Biochemist: The target is a TenpIN family toxin from an Actinobacillus type III toxin-antitoxin system, possibly just one domain of it.

Target sequence: MLVKILGCDFAIPLHSNIKKGFILGINQETGIKHGLDYLKAICITDKTKYIGDRYYLKERQEFNKINNAQKHIIQEFEKFVKKYIKAVQEQNENILRTNYRNTTLVYYHHLLGITTK

Starting minibinder: MSDEEIRKILSEKAEEHNKKLGGKLSEEELKEAVDYGMDAVKSGLSLEVAIENSSSWMDYKNDEKN

A model of the two together, with the target as the first chain:
Amino acid sequence: MLVKILGCDFAIPLHSNIKKGFILGINQETGIKHGLDYLKAICITDKTKYIGDRYYLKERQEFNKINNAQKHIIQEFEKFVKKYIKAVQEQNENILRTNYRNTTLVYYHHLLGITTK
Amino acid sequence: MSDEEIRKILSEKAEEHNKKLGGKLSEEELKEAVDYGMDAVKSGLSLEVAIENSSSWMDYKNDEKN
């Protein structure tokens, strides 16, 4: 899912076994959740290479469900990223190690306007 | 099932989940969680998945308070 927030373009991937994101389904036997994985969002600098027709077409059958919830997902993802930025600025290591463990957002500090050492 | 009945179920589940978390979420935060679940239902997701989205939202809000 492509989302524009905070002046940045993000691709939110569809993954199995997500920890933070928009849940599309739950495996009844395992309890494993799948959906849009906010922790693994990728900031896109060249949309044409990432959002190529193959990727978009492959997800078409789930596109309708995501598209119907698009406004809500954008709002929640923006809050998720803003709270990440605040946690980094405040050096809140407890939140970073729990809520943002292994997030790809660490690679985009310069694009998010975070001046860290 | 009507929107009113769905919202009632989501509200009951949100209050139940808040108790499990220690009762720290405000009425406004619970309403936000219910609204999130309602949006999931209106998007074509099952009530079970909508409840899970509301609970996940509440877990996130609760972690901020700790």

Structural biologist: Every structure and change in binding here is a computed prediction, with nothing measured at the bench.

Biochemist: What does E15I do?

Structural biologist: The binder's Glu15, in helix 1, has no steady contact with the target. The mutant scores about level with the starting design, which remains the incumbent. Isoleucine makes no lasting contact either, so the chemistry here probably matters little to the interface.

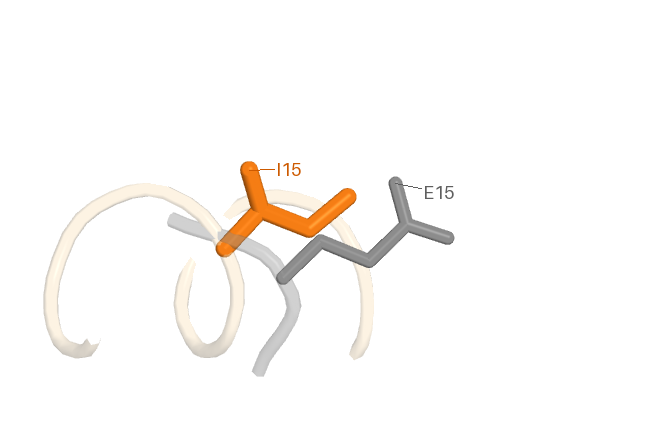
E15I, with the old side chain gray and the new one orange; target residues, blue in these close-ups, are too distant to be drawn. Throughout, dashed lines are the polar contacts of just the one model drawn; only those that persist from model to model count as bonds in the text.

Biochemist: And V49W?

Structural biologist: Val49, in binder helix 3, lies against the target's Ile23, Leu24, Gly25 and Ile26. The change is predicted to diminish binding, and the mutant has no reliable placement. Tryptophan may be too large to fit against that stretch of chain.

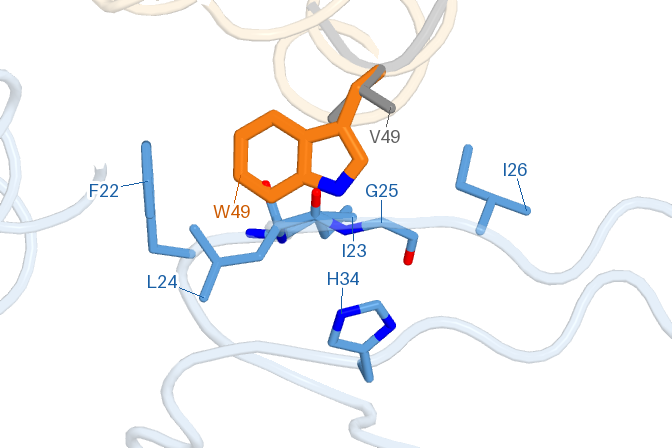
V49W overlaid on the earlier pose, with target residues Phe22 to Ile26 and His34.

Biochemist: What about Y36V/L45A/N53T?

Structural biologist: All three binder residues touch the target's Phe22. Tyr36, in helix 2, also meets target His72 and hydrogen-bonds to Glu76; Leu45, in a loop, touches target Leu24; Asn53, in helix 3, hydrogen-bonds to the backbone of target Ile23. This mutant scores below the incumbent, its docking uncertain. The smaller replacements probably give up contact around Phe22, though no single change can be blamed.

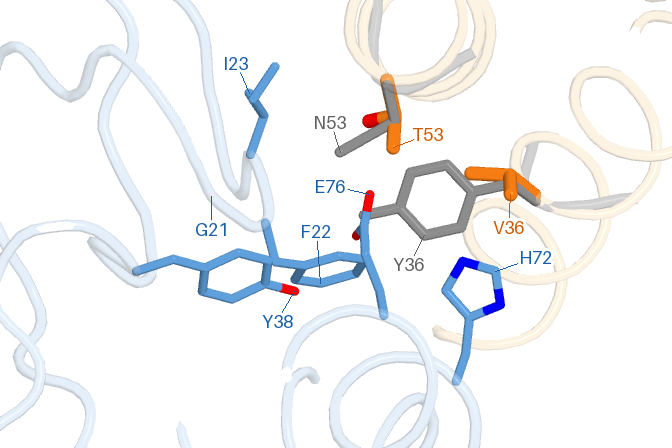
Y36V and N53T overlaid on the earlier pose, near target Phe22, Ile23, His72 and Glu76.

Biochemist: How does E64L fare?

Structural biologist: Glu64, at the end of binder helix 3, only grazes the target's Lys83. Leucine is predicted to diminish binding and leaves the complex ill defined. Even a loosely placed negative charge may be useful near that lysine.

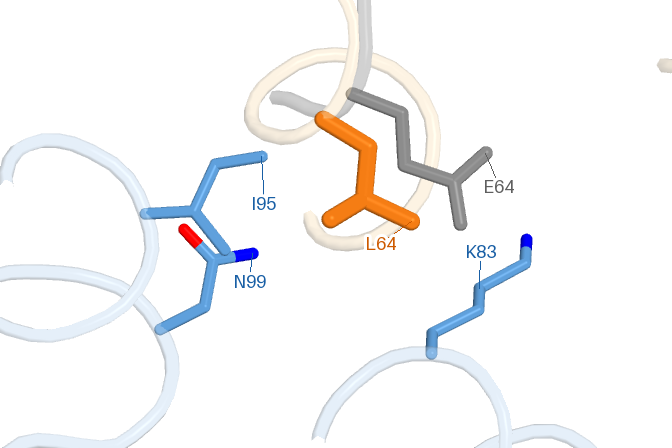
E64L with target Lys83, Ile95 and Asn99.

Biochemist: What happens with Y36R?

Structural biologist: The binder's Tyr36 rests against target Phe22, His72 and Glu76, hydrogen-bonding to the last. Arginine is predicted to boost binding, so this mutant becomes the incumbent. Arg36 keeps touching His72, forms a salt bridge with Glu76 and hydrogen-bonds to the backbone of target Gly21. A long, positive side chain seems to suit this acidic spot, even though binder Trp57 loses its contact with Glu76.

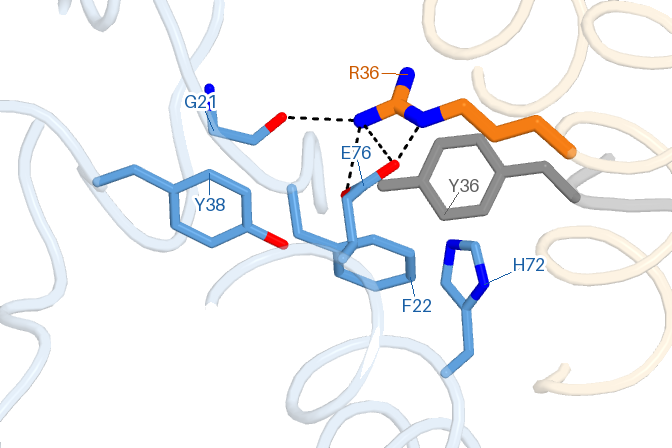
Y36R with target Gly21, Phe22, Tyr38, His72 and Glu76.

Biochemist: And D39H/E52V?

Structural biologist: Asp39, in binder helix 2, hydrogen-bonds to target His72. Glu52, in helix 3, lies along target Ile23 and Ile26 and forms a salt bridge with Lys33. The pair scores below the incumbent, without a dependable binding mode. Valine cannot make that salt bridge, but either change could be responsible.

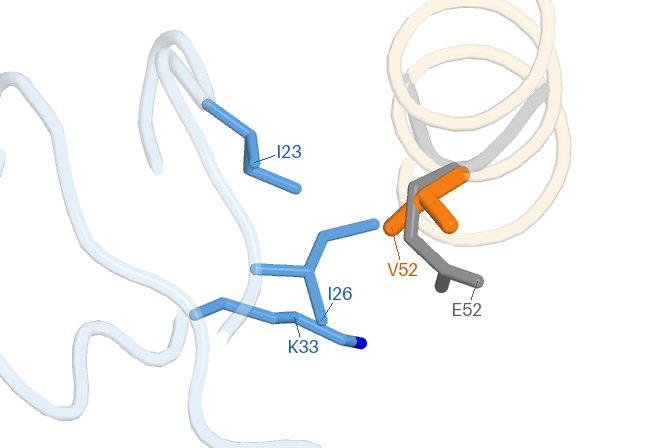
E52V with target Ile23, Ile26 and Lys33.

Biochemist: What does L45Y give?

Structural biologist: In the incumbent, the binder's Leu45 nestles among target Phe22, Leu24 and Lys65. Predicted binding is greatly diminished, and no clear complex emerges. The niche may be too tight for a rigid ring with a polar tip.

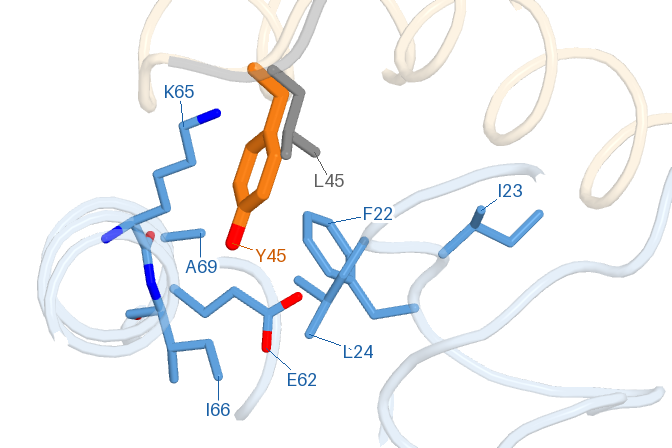
L45Y with target Phe22, Leu24, Lys65 and their neighbors.

Biochemist: What about E52V alone?

Structural biologist: It replaces the binder glutamate that lies over target Ile23 and Ile26 and pairs with Lys33. The mutant scores far below the incumbent and cannot be placed with confidence. Valine is hydrophobic like the isoleucines, but short and uncharged, so glutamate's reach and charge are probably what count.

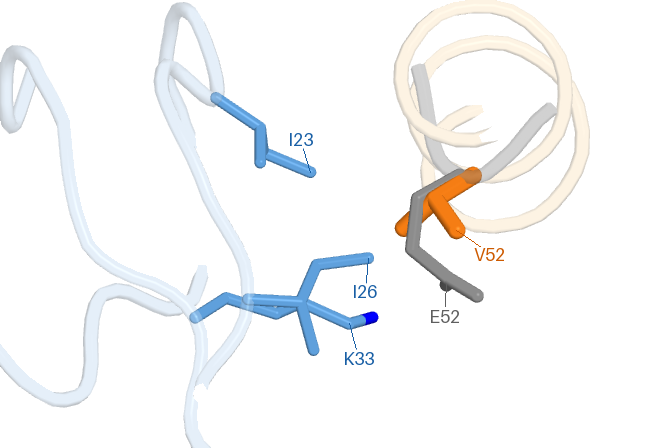
E52V on its own, beside target Ile23, Ile26 and Lys33.

Biochemist: And K13R/V49A/E52V?

Structural biologist: Lys13, in binder helix 1, has no regular target partner, Val49 covers target Ile23 to Ile26, and Glu52 pairs with target Lys33. Together the changes are predicted to diminish binding sharply, with the docking unresolved. E52V alone does as much, so this says little about the other two.

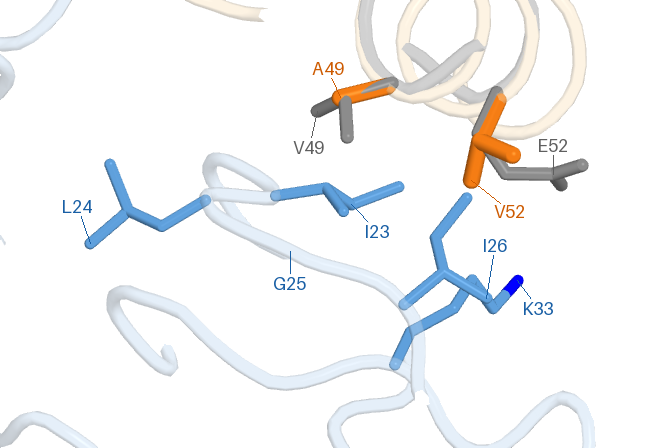
V49A and E52V overlaid on the earlier pose, with target Ile23 to Ile26 and Lys33.

Biochemist: How does N53L do?

Structural biologist: The binder's Asn53 touches target Ile23 and hydrogen-bonds to its backbone. Leucine scores far below the incumbent, with no trustworthy placement. It is similar in size but has no amide, which suggests that the hydrogen bond anchors the binder to this target strand.

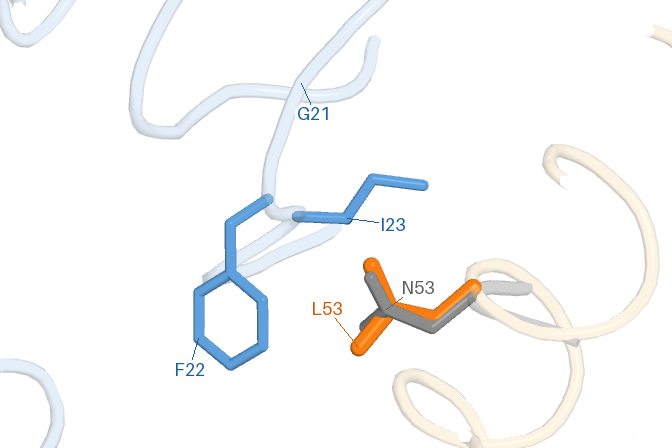
N53L overlaid on the earlier pose, with target Gly21, Phe22 and Ile23.

Biochemist: What about E64S?

Structural biologist: In this incumbent, binder Glu64 forms a salt bridge with target Lys83. The change is predicted to diminish binding. Ser64 hydrogen-bonds to target Asn99 instead, apparently a poor exchange for the charge pair.

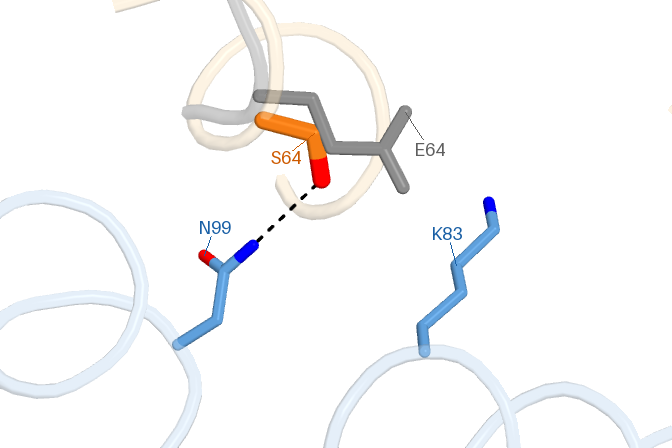
E64S with target Lys83 and Asn99.

Biochemist: And S26T/S43G/E64D?

Structural biologist: Ser26, in a binder loop, makes no sustained target contact. Ser43, in helix 2, brushes target Lys65, Asn68 and Ala69, and Glu64 pairs with target Lys83. The mutant scores below the incumbent, and its position is uncertain. Aspartate keeps the charge but may lack the reach, although the other changes cannot be ruled out.

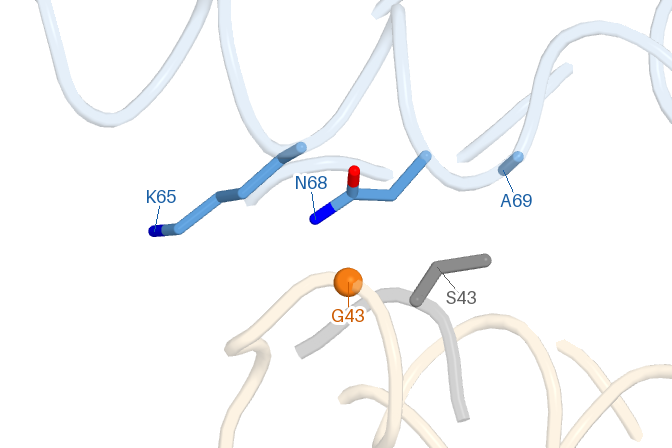
S43G with target Lys65, Asn68 and Ala69.

Biochemist: What does K61N do?

Structural biologist: Lys61, in binder helix 3, puts a positive charge near the target's Lys83. Predicted binding is essentially unchanged, and the incumbent stays. Asn61 hydrogen-bonds to Lys83, and binder Trp57 gains contact with target Glu76 and Lys79. That looks favorable, so the contacts don't explain the tie.

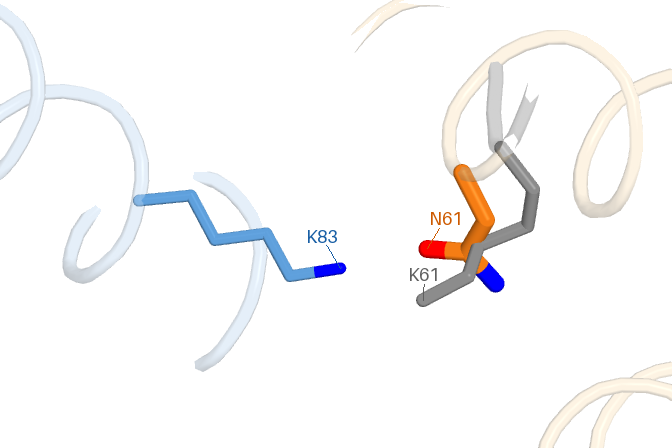
K61N with target Lys83.

Biochemist: And K24I/S43G/E52V?

Structural biologist: Lys24, in a binder loop, has no consistent target contact, Ser43 skims target Lys65, Asn68 and Ala69, and Glu52 pairs with target Lys33. The combination scores far below the incumbent, with no settled orientation. Losing Glu52 would be enough to account for that.

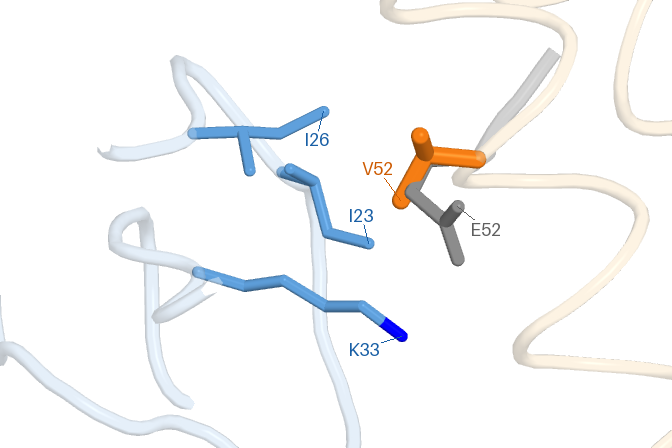
E52V from this mutant, with target Ile23, Ile26 and Lys33.

Biochemist: What about S26T/A40Y/S43G?

Structural biologist: Neither Ser26 nor Ala40, in binder helix 2, touches the target steadily, and Ser43 only skims it around Asn68. The mutant is predicted to boost binding and takes over as incumbent, with all three changes. Tyr40 lies against target Phe22, Ala69 and His72 and hydrogen-bonds to Glu76. The backbone of Gly43 hydrogen-bonds to target Asn68, while Thr26 stays out of the interface. Binder Arg36 trades its hydrogen bond to target Gly21 for one to His72. A ring filling space that alanine left empty is a plausible explanation, but A40Y is not isolated here.

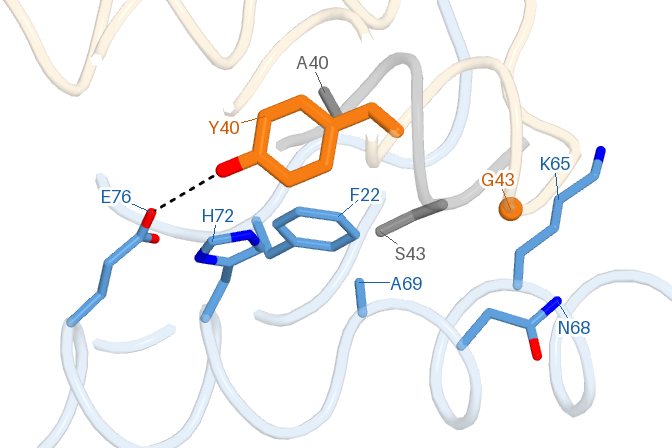
A40Y and S43G with target Phe22, Asn68, Ala69, His72 and Glu76.

Biochemist: How does D39H fare alone?

Structural biologist: The binder's Asp39 still hydrogen-bonds to target His72. Histidine scores above the incumbent and is carried forward. His39 settles against target Asn68, with hydrogen bonds involving both residues' backbones, while binder Gly43 lets go of Asn68. Binder Tyr40 shifts its hydrogen bond from target Glu76 to His72. Histidine's polar ring may fit this helix surface better. The earlier D39H/E52V loss probably reflects E52V, though the background also differs.

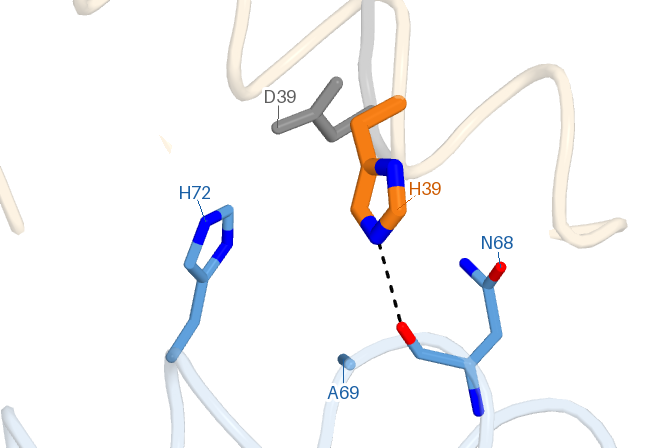
D39H with target Asn68, Ala69 and His72.

Biochemist: And E27D?

Structural biologist: Glu27, in binder helix 2, has no stable target contact. The mutant scores about the same as the incumbent and is not kept. Aspartate preserves the charge and also stays clear, so the target presumably feels little difference.

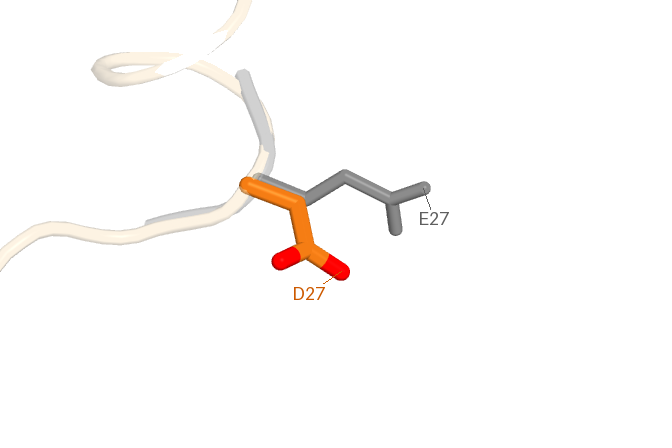
E27D, with no target residue near enough to be drawn.

Biochemist: What happens with V49A/K61L?

Structural biologist: Binder Val49 sits against target Ile23 to Ile26, and Lys61 now has no steady partner. The pair is predicted to boost binding, giving a new incumbent. Ala49 only brushes Ile23 and Ile26, and Leu61 makes no lasting contact. Binder Glu52 gains contact with Ile23, and Trp57 with target Gln75 and Glu76, while Arg36 loses its salt bridge and Leu45 leaves target Leu24. A smaller residue at 49 may let helix 3 settle differently, consistent with tryptophan's poor showing, but the two changes cannot be separated.

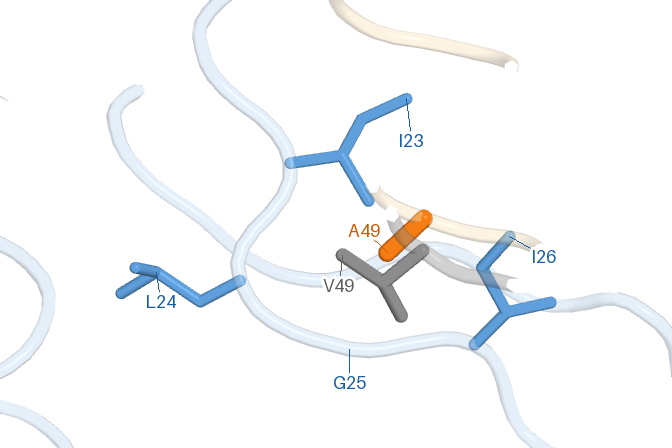
V49A with target Ile23, Leu24, Gly25 and Ile26.

Biochemist: And H39Y/G44M/E52I?

Structural biologist: Binder His39 hydrogen-bonds to target Asn68 and touches His72, Gly44 in the loop grazes target Lys65, and Glu52 touches target Ile23 and pairs with Lys33. The mutant scores far below the incumbent, with no convincing complex. Isoleucine, like valine, removes the charge at 52, a likely cause, though the other changes may contribute.

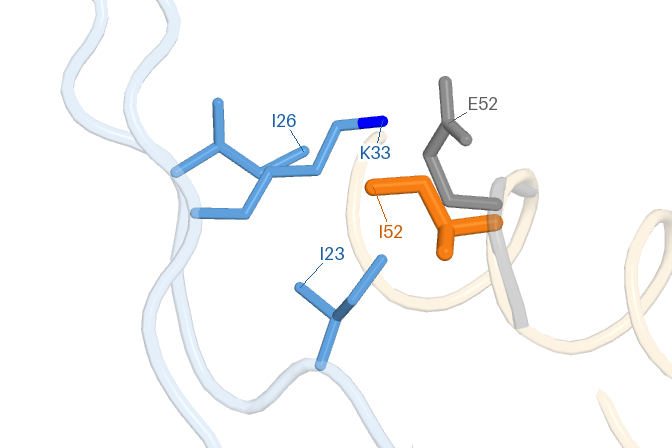
E52I overlaid on the earlier pose, with target Ile23, Ile26 and Lys33.

Biochemist: Which design is best overall?

Structural biologist: The one carrying S26T/Y36R/D39H/A40Y/S43G/V49A/K61L. It scores far above the starting design, and its interface is predicted with confidence.

Final sequence: MSDEEIRKILSEKAEEHNKKLGGKLTEEELKEAVDRGMHYVKGGLSLEAAIENSSSWMDYLNDEKN

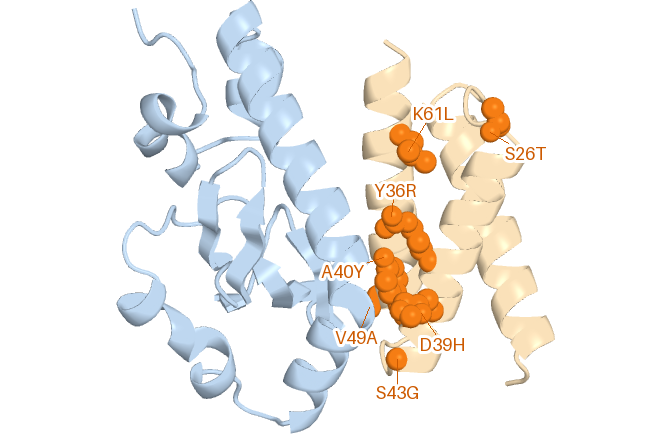
The final complex, with the target pale blue, the binder pale orange and side chains that differ from the start as orange spheres.

Biochemist: So what does this target want from a binder?

Structural biologist: Along the target's Phe22 and Ile23, the predictions favor polar anchors on binder helix 3: an amide at 53 for the Ile23 backbone, and glutamate at 52 to reach target Lys33. They favor leucine at binder position 45, against Phe22, and a small side chain at 49.

Facing the target helix that carries Asn68, His72 and Gln75, they favor binder side chains that both pack and hydrogen-bond: arginine at 36, histidine at 39 and tyrosine at 40, the last seen only together with glycine at 43. Further along, binder Trp57 and Tyr60 cover target Glu76 and Lys79, with Tyr60 reaching Phe80, though neither is varied. Acidic residues suit the end of helix 3, where binder Asp63 and Glu64 finally pair with target Lys83 and Lys79, respectively.

The predictions argue against hydrophobic replacements at binder positions 52 and 53, bulky rings at 45 and 49, and losing the charge at 64, while changes away from the interface, at 15 and 27, make little difference.